# Side-chain replacements in a minibinder against a DUF4399 domain

A protein surface rich in carboxylates is a difficult one to bind, because water already solvates these groups well and a partner that covers them must offer something in return. The site studied here, on a DUF4399 domain-containing protein from Flavobacteriia, mixed such acidic residues with histidines, exposed backbone and small nonpolar patches. The starting minibinder comprised 79 residues, forming two helices after a proline-rich loop. Nothing was measured experimentally; all structures and binding effects were computational predictions.

Target sequence: MKISNLLLASSIAVLAACNSESNTEEVETTTTETEVTQEEEAASDYLSVPEGASVHFANIENGATVSSPVHVEMAVEGMTVKPAGEMEVGTGHHHIIINKGHISKGDIVPADEMNIHYGAGQTETDLELEPGTYTLTMQFANGAHQSYGEQMSATVEIVVE

Starting binder sequence: PPPPRPMSRASRRRRLEEQEEDLIEEIKAYIRRLRYLIRELRRNSEDDPEAVRILRRAIRNAIMNIIQDIRILIRLLEQ

In silico complex, binder last:
Amino acid sequence: MKISNLLLASSIAVLAACNSESNTEEVETTTTETEVTQEEEAASDYLSVPEGASVHFANIENGATVSSPVHVEMAVEGMTVKPAGEMEVGTGHHHIIINKGHISKGDIVPADEMNIHYGAGQTETDLELEPGTYTLTMQFANGAHQSYGEQMSATVEIVVE
Amino acid sequence: PPPPRPMSRASRRRRLEEQEEDLIEEIKAYIRRLRYLIRELRRNSEDDPEAVRILRRAIRNAIMNIIQDIRILIRLLEQ
Repeated sequence: MKISNLLLASSIAVLAACNSESNTEEVETTTTETEVTQEEEAASDYLSVPEGASVHFANIENGATVSSPVHVEMAVEGMTVKPAGEMEVGTGHHHIIINKGHISKGDIVPADEMNIHYGAGQTETDLELEPGTYTLTMQFANGAHQSYGEQMSATVEIVVE
Repeated sequence: PPPPRPMSRASRRRRLEEQEEDLIEEIKAYIRRLRYLIRELRRNSEDDPEAVRILRRAIRNAIMNIIQDIRILIRLLEQ
């Protein structure tokens, strides 16, 4: 199937430049609609979460008393763990959020000392934590660090001795 | 008084540095993808307008993801 790559550029640009008083507005409107539509479609595709997909802490129960370093195993069902840095439907990577809940779907999960990014596709980690009570929230996110939302999150409360 | 930190200064530093390294590798991966997509665009530019549209969207997304990762990296470095 050969469709000229120049068809979009040559036919629209030449005709729009030459033929209609409203071409600029129509072109701008079409361009704006196309950009919004493409952006919305891309966001939707890369934010889709299969029904029944989930994450959970494989080795920590809510309310556990643990020592530092805290070993954390992060399990995913219905989606695939991949390193960040490529956008692929149905894949993601983990973040651990200390003392806050899940990140809303589509929002960027921050990376800092309380929001730990596991962009190499890690499924386990050791957390050095001072003694105290914490919540750990596992948040799955796509390659752009956009949260998959509450369905792909899990929270446990822990006491570190 | 401010709440105690969950990590020692040494552990915090190590964790931040690991995140910085991971982000750098992500940026490099998106740059490799961007170069691939530009080559594919050049290959398809004469024959397939649907392929051109798809490739331009993918290139735009890769560029936007690089920009976002750079913003996140800047915030990490300000920690």

Each design was made from the current lead and compared with it. Throughout, replaced residues belong to the binder and their contact partners to the target.

## 1. R14H/R15K

In the first helix, Arg14 formed a salt bridge with target Glu128, while Arg15 lay against Ile116 and hydrogen-bonded to the Asp126 backbone. As far as predicted binding went, R14H/R15K was strongly detrimental. No reliable bound arrangement emerged, and the starting design remained the lead. Histidine is mostly uncharged and lysine lacks arginine's broad hydrogen-bonding group, so either replacement could have been responsible.

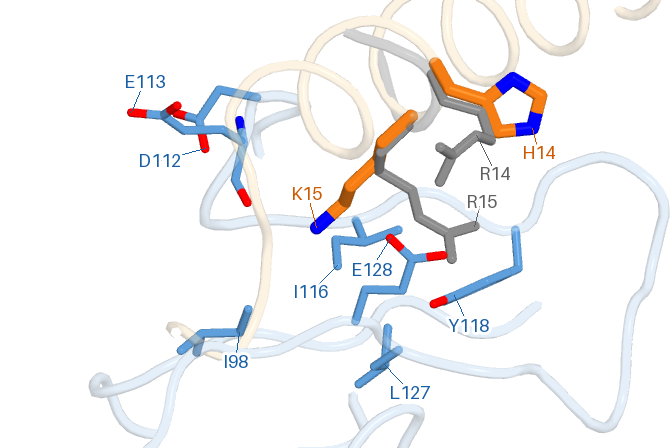
R14H/R15K laid onto the earlier pose near Ile116 and Glu128, with old side chains gray, new ones orange and target residues blue. Here and below, any dashes link polar atoms that lie close in one sampled model; the text counts only contacts that most of the models share.

## 2. M7Y/Y30K

Met7, in the opening loop, only grazed the target around Ile98 and Leu129. Tyr30 rested on Gly85 and Glu86 and hydrogen-bonded to the Gly143 backbone. Incorporating M7Y/Y30K was predicted to boost affinity, and this design became the lead.

Tyr7 settled against Ile98, Glu113 and Leu129 and bonded to the Glu113 backbone, suggesting that a ring with a polar tip suited this partly nonpolar patch. Lys30 kept the Gly85 and Gly143 contacts while bringing positive charge to an acidic region. Elsewhere, binder Arg33 gained contact with Glu86, and binder Ser11 lost its hydrogen bond to Glu128. The contributions of the two replacements could not be separated.

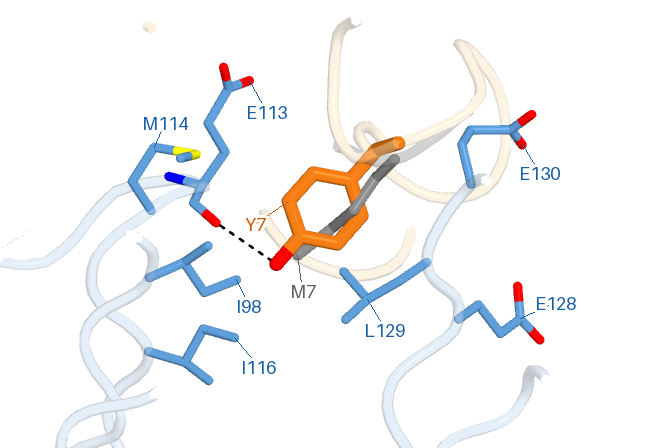
M7Y among target residues including Ile98, Glu113 and Leu129.

## 3. I54Y/A58R/M64L

Ile54, Ala58 and Met64, all in the second helix, had no persistent target contact. Where I54Y/A58R/M64L was made, computed affinity climbed sharply, and all three replacements were carried forward. Arg58 formed a salt bridge with Glu86, although binder Arg33 no longer rested against that residue. The new charge pair was the most evident explanation, but Tyr54 and Leu64, still without lasting contacts, might have contributed indirectly.

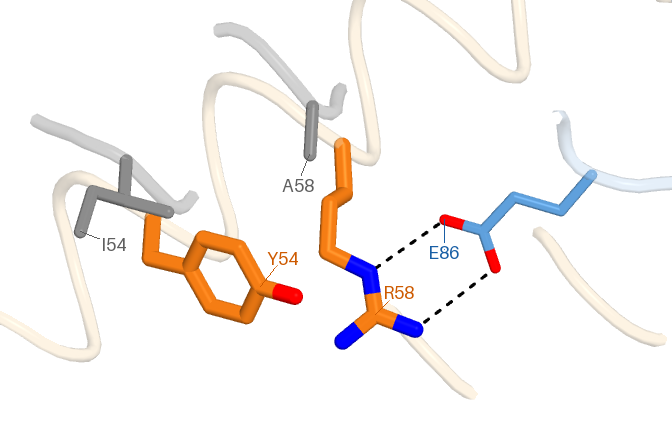
I54Y/A58R shown with target Glu86.

## 4. R14K/D69N

Arg14 paired with Glu128, and Asp69 in the second helix hydrogen-bonded to His145. Predicted binding strength for the R14K/D69N design was far lower than for the current lead, which was retained. The binder moved on the target, yet Lys14 and Asn69 preserved both interactions, and binder Arg33 regained contact with Glu86. The contacts therefore did not explain the loss.

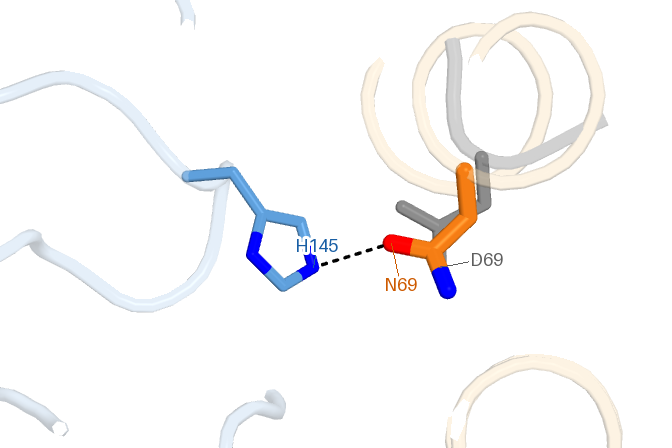
D69N beside target His145, with the old binder laid onto the new pose.

## 5. S8N/L16N/Q68L

Ser8 in the loop brushed Glu130, Leu16 in the first helix lay against Asp112 and Glu113, and Gln68 in the second met Ile108. The predicted effect of S8N/L16N/Q68L was much weaker binding, and the design was discarded. The complex could not be modelled with confidence. Asparagine, being polar and a poor helix former, may have failed to reproduce the fit of Leu16, though the other replacements could also have mattered.

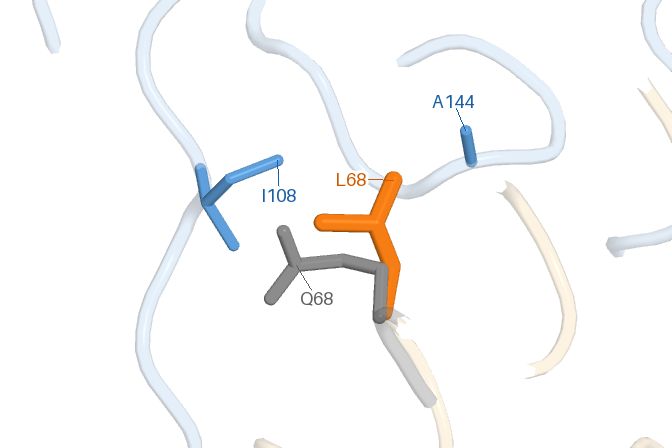
Q68L laid onto the earlier pose near target Ile108 and Ala144.

## 6. R33S/R58H

In the current lead, Arg33 and Arg58, one from each helix, both formed salt bridges with Glu86. The R33S/R58H change was predicted to hurt binding and was not kept. In an altered pose, Ser33 only skimmed Glu86 and His58 only skimmed Tyr46. The shorter, largely neutral side chains presumably left the carboxylate without its charge partners.

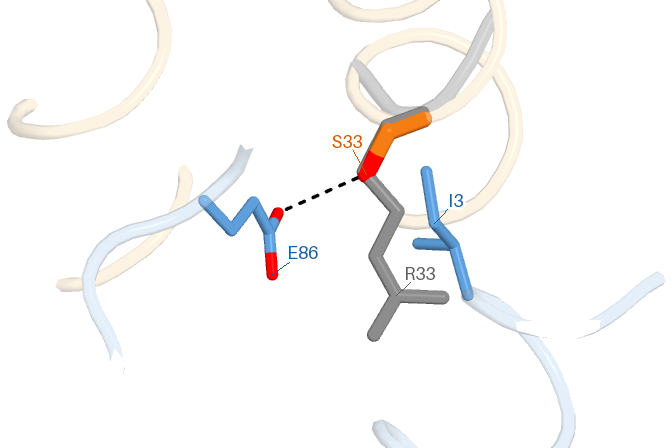
R33S with target Ile3 and Glu86, the old binder laid onto the new pose.

## 7. R57N/Q68H

Arg57 in the second helix had no stable partner, whereas Gln68 contacted Ile108. For modelled binding, R57N/Q68H was detrimental, so the lead stood. Asn57 lightly touched Ala42, and His68 remained against Ile108. These contacts offered no clear cause, although removing positive charge near an acidic target may have played a part.

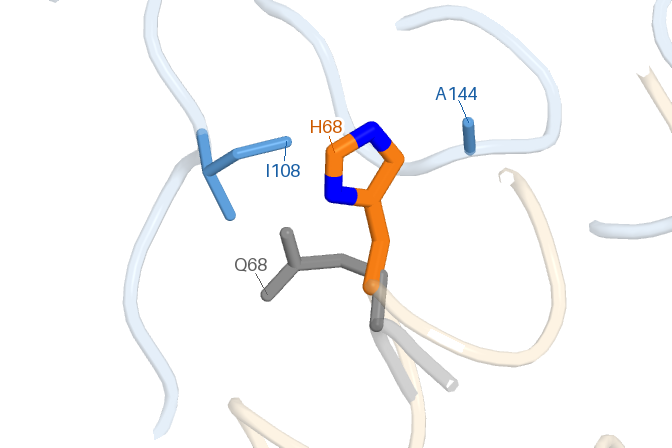
Q68H beside target Ile108 and Ala144.

## 8. P4Y/Q19I

Pro4 in the loop made only glancing contact with Pro131. Gln19 in the first helix hydrogen-bonded to the backbone of Asp112 and His117 and leaned on Ile116. Incorporating P4Y/Q19I was expected to reduce affinity severely, and it was rejected. No dependable pose was found. Isoleucine cannot make the glutamine amide's hydrogen bonds, a plausible cause, though Tyr4 was not tested separately.

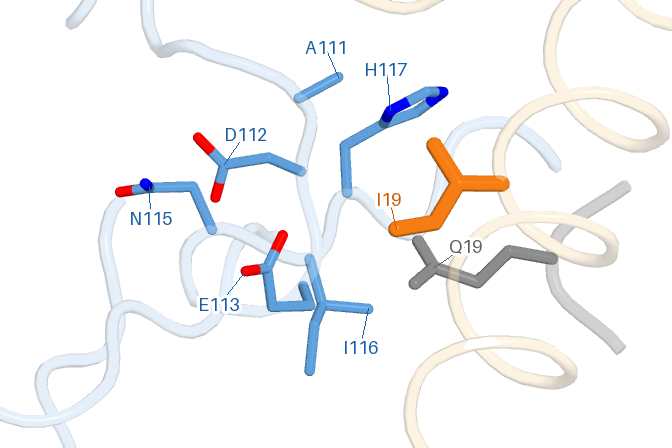
Q19I near target Asp112, Ile116 and His117.

## 9. R5N/R14Q/R58Y

Arg5 in the loop lay loosely by Glu113, Glu130 and Tyr134, while Arg14 and Arg58 paired with Glu128 and Glu86, respectively. With R5N/R14Q/R58Y, predicted affinity dropped steeply, leaving the lead in place. The binder repositioned: Asn5 brushed Glu130 and Tyr134, Gln14 had no lasting partner, and Tyr58 grazed Tyr46. Loss of the salt bridges and of overall positive charge probably contributed.

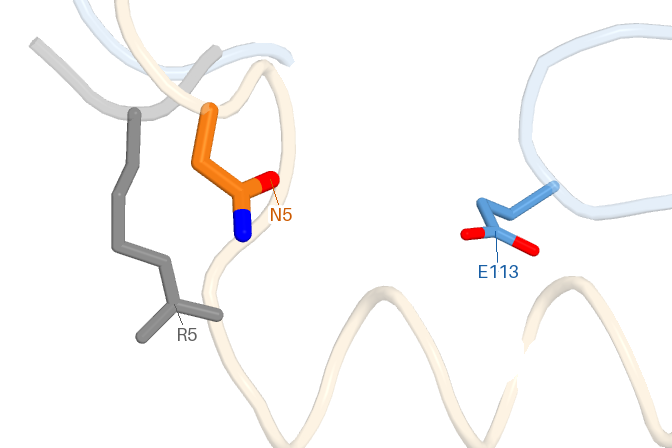
R5N near target Glu113.

## 10. S11V/A62M

Ser11, early in the first helix, rested against Glu128, and Ala62 in the second had no regular contact. Computed binding strength for S11V/A62M was higher than for the current lead, which it replaced. Val11 stayed against Glu128 and Met62 reached Glu86, while binder Asp69 lost its hydrogen bond to His145. Glutamate has a nonpolar stem beneath its charge, and either new side chain may have helped by covering such a stem.

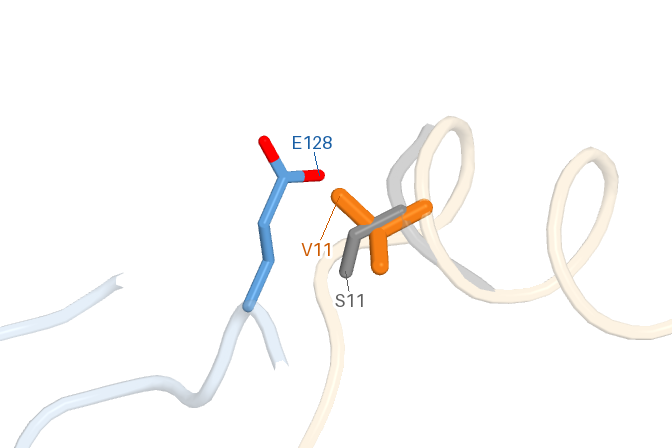
S11V beside target Glu128.

## 11. R15Y/Q19T/R57P

Arg15 and Gln19 flanked Ile116 and bonded to the target backbone, while Arg57 now hydrogen-bonded to Gln38 and lay along Glu39. The computed effect of R15Y/Q19T/R57P was far weaker binding, and the design was set aside.

Tyr15 kept the Ile116 contact without the backbone bond, Thr19 merely brushed Ala111, and Pro57 had no steady partner. The pose changed, and binder Arg33, Arg58 and Met62 all lost their interactions with Glu86. Both the missing hydrogen bonds and a helix distorted by proline were plausible causes.

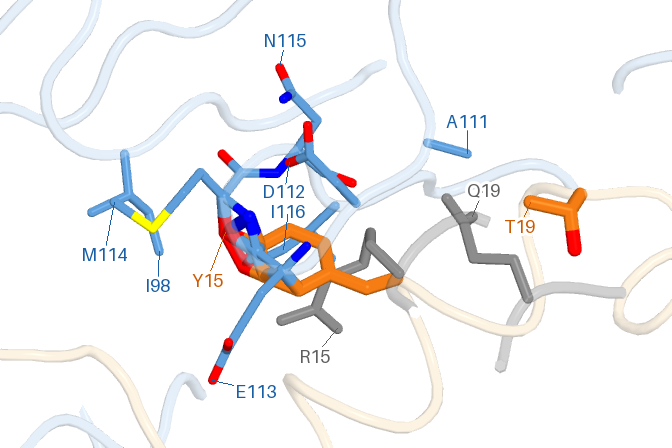
R15Y/Q19T near target Ala111, Asp112 and Ile116, with the old binder laid onto the new pose.

## 12. P1Q/I67Q

Neither the terminal Pro1 nor Ile67 in the second helix engaged the target consistently. The P1Q/I67Q change was about neutral for predicted binding and was not adopted. Neither glutamine found a partner, which fitted the small effect. Target His117 gained a hydrogen bond from binder Glu26 and lost contact with binder Ile72.

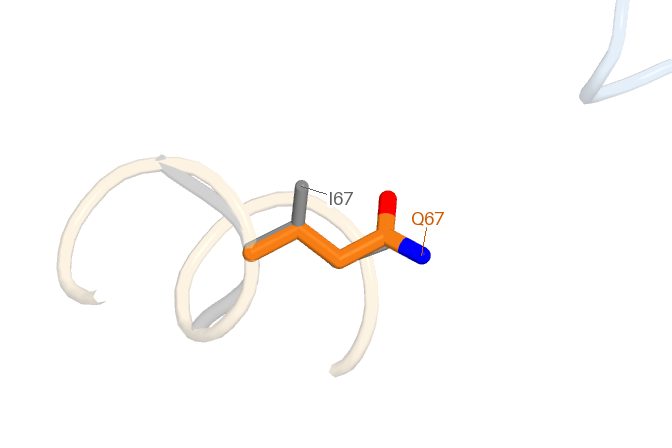
I67Q with the old binder laid onto the new pose and no target residue close enough to be drawn.

## 13. E26Q/R58V

Glu26 in the first helix lay against Ala84 and hydrogen-bonded to His145, while Arg58 paired with Glu86. As far as computed binding went, E26Q/R58V was highly detrimental, and the lead was unchanged. The binder could not be placed reliably. Valine cannot form a salt bridge, and glutamine may be a weaker partner for histidine than glutamate, so both replacements were suspect.

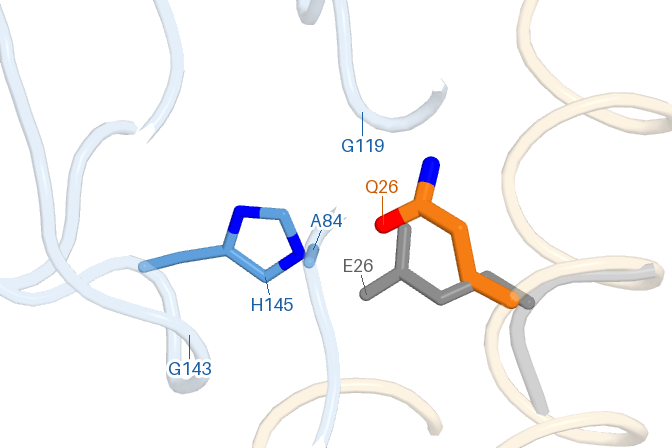
E26Q laid onto the earlier pose near target Ala84 and His145.

## 14. L16G/R33F

Leu16 covered part of Asp112 and Glu113, and Arg33 formed a salt bridge with Glu86. Incorporating L16G/R33F was predicted to reduce affinity greatly, so it was dropped. No well-defined complex resulted. Glycine removes the side chain and tends to loosen helices, while phenylalanine offers a carboxylate no charge; either could account for the result.

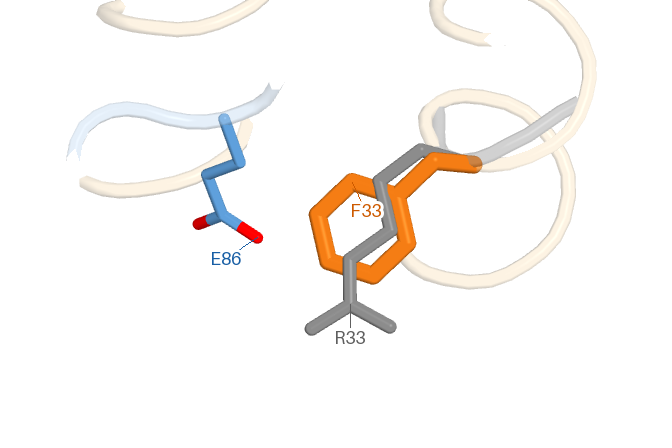
R33F laid onto the earlier pose beside target Glu86.

## 15. L16F/Q19D/E26P

Along one face of the first helix, Leu16 met Asp112 and Glu113, Gln19 bonded to the target backbone, and Glu26 bonded to His145. Where L16F/Q19D/E26P was made, modelled affinity fell sharply, and the lead was kept. The bound position was uncertain. Phenylalanine may have fitted poorly, aspartate brought negative charge toward Asp112, and proline probably disturbed the helix.

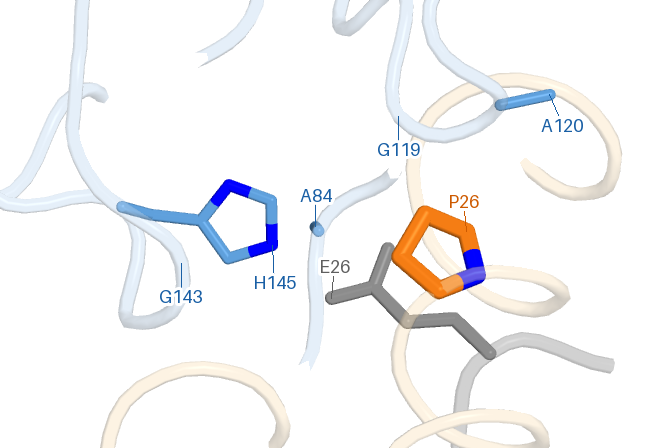
E26P laid onto the earlier pose near target Ala84, Gly143 and His145.

## 16. L41F/E50A

Leu41 in the first helix and Glu50 in the second had no sustained target contacts. Predicted binding strength for L41F/E50A was roughly level with the current lead, which stayed in place. In a changed pose, Phe41 met target Leu6, while Ala50 remained unengaged. The added nonpolar contact, outside the main site, apparently brought no net benefit.

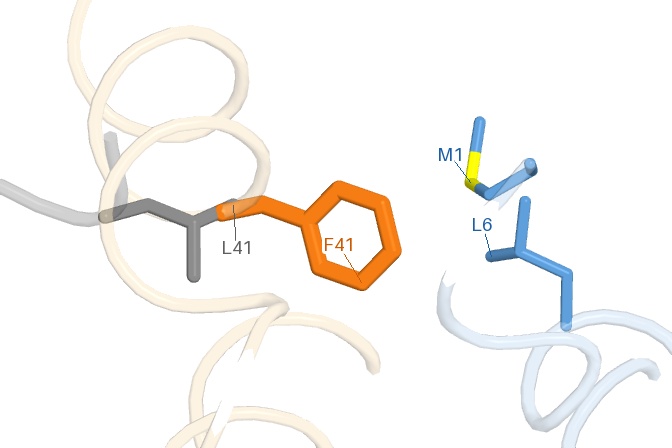
L41F near target Met1 and Leu6.

## 17. E26I/L37E

Glu26 contacted Ala84 and His145, and Leu37, further along the first helix, just reached Glu86. The predicted effect of E26I/L37E was much weaker binding, and the design was not retained.

Ile26 rested on Ala84 and Gly119 without the histidine bond, and Glu37 had no stable contact. As the binder moved, its Asp69 bonded to His145, but its Arg15 lost the Asp126 bond, Met62 left Glu86 and Ile72 left Ile108. Loss of the Glu26 carboxylate, or repulsion between Glu37 and target Glu86, may have driven the rearrangement.

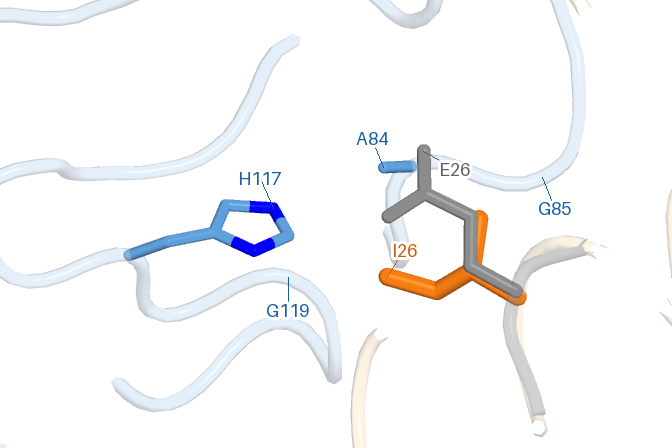
E26I near target Ala84 and Gly119, with the old binder laid onto the new pose.

## 18. R15H/E26Q

Arg15 lay on Ile116 and bonded to the Asp126 backbone, while Glu26 bonded to His145. The R15H/E26Q change was predicted to hurt binding badly and was discarded. It yielded no trustworthy pose. Histidine probably lacked arginine's reach, and glutamine again removed the charge at position 26, but neither effect was isolated.

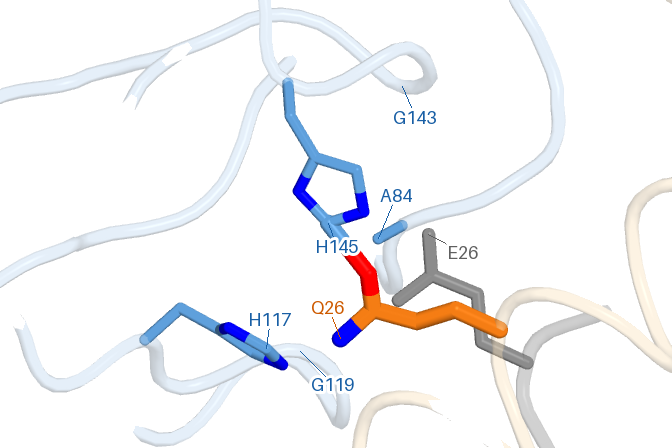
E26Q among target Ala84, His117 and His145.

## 19. P6G/L16R

Pro6 in the loop nestled against Met114 and Tyr134 and shared a backbone hydrogen bond with Glu130, while Leu16 contacted Asp112 and Glu113. For predicted binding, P6G/L16R was strongly detrimental, and the lead stood. No convincing complex was obtained. Glycine may have left the loop too flexible and without its nonpolar contact. Arginine at position 16, despite the neighboring acids, may have lacked the fit of leucine.

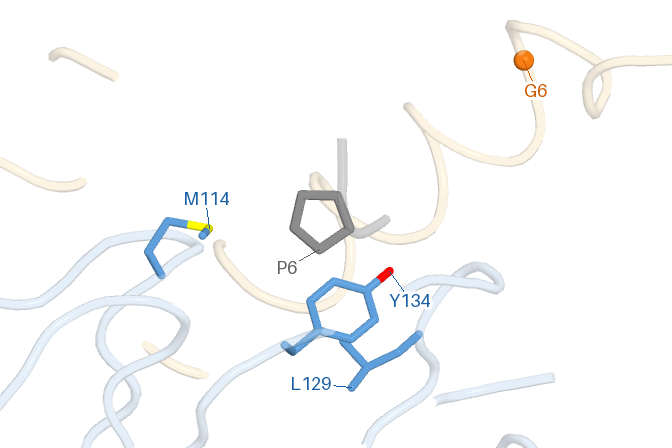
P6G laid onto the earlier pose near target Met114, Leu129 and Tyr134.

## What the predictions favor

The best design overall was design 10, carrying M7Y/S11V/Y30K/I54Y/A58R/A62M/M64L. It was predicted to bind far better than the starting design, with a confidently modelled interface.

Final binder sequence: PPPPRPYSRAVRRRRLEEQEEDLIEEIKAKIRRLRYLIRELRRNSEDDPEAVRYLRRRIRNMILNIIQDIRILIRLLEQ

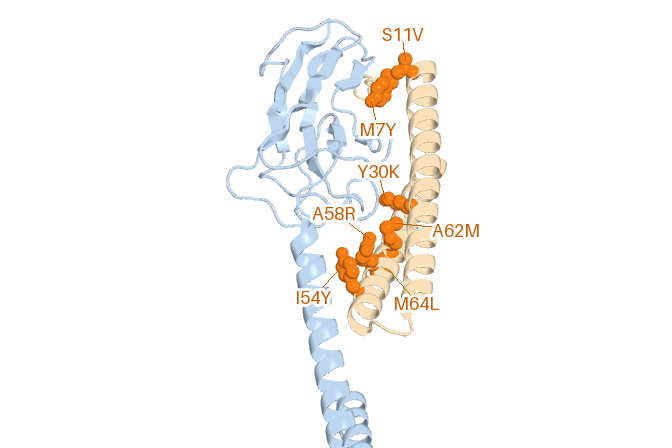
The final complex, with the target pale blue, the binder pale orange and side chains that differ from the start as orange spheres.

Because replacements were always combined, preferences at single positions remained inferences. The predictions favored long, positively charged binder side chains at the target's carboxylates: Arg12 at Glu113, Arg14 at Glu128, Arg33 and Arg58 at Glu86, and Arg60 at Glu39. They also favored retaining binder Arg15 and Gln19 for backbone hydrogen bonds around target Ile116, and binder Glu26 for target His145. Binder Lys30 and Asn65 supplied further bonds to the target backbone.

Between these polar anchors, the predictions favored close nonpolar contact. Binder Pro6 and Tyr7 occupied the patch around target Met114, Tyr134, Ile98 and Leu129; binder Val11, Leu16 and Met62 lay against acidic residues; and binder Ile72 and Leu76 covered the region of target Ile108 and Ala111.

Every design that altered binder position 14, 15, 16, 19 or 26 was predicted to bind far worse, even with conservative replacements. The predictions also argued against removing the arginines at target Glu86, adding negative charge near the target's acids, or placing proline or glycine within the helices.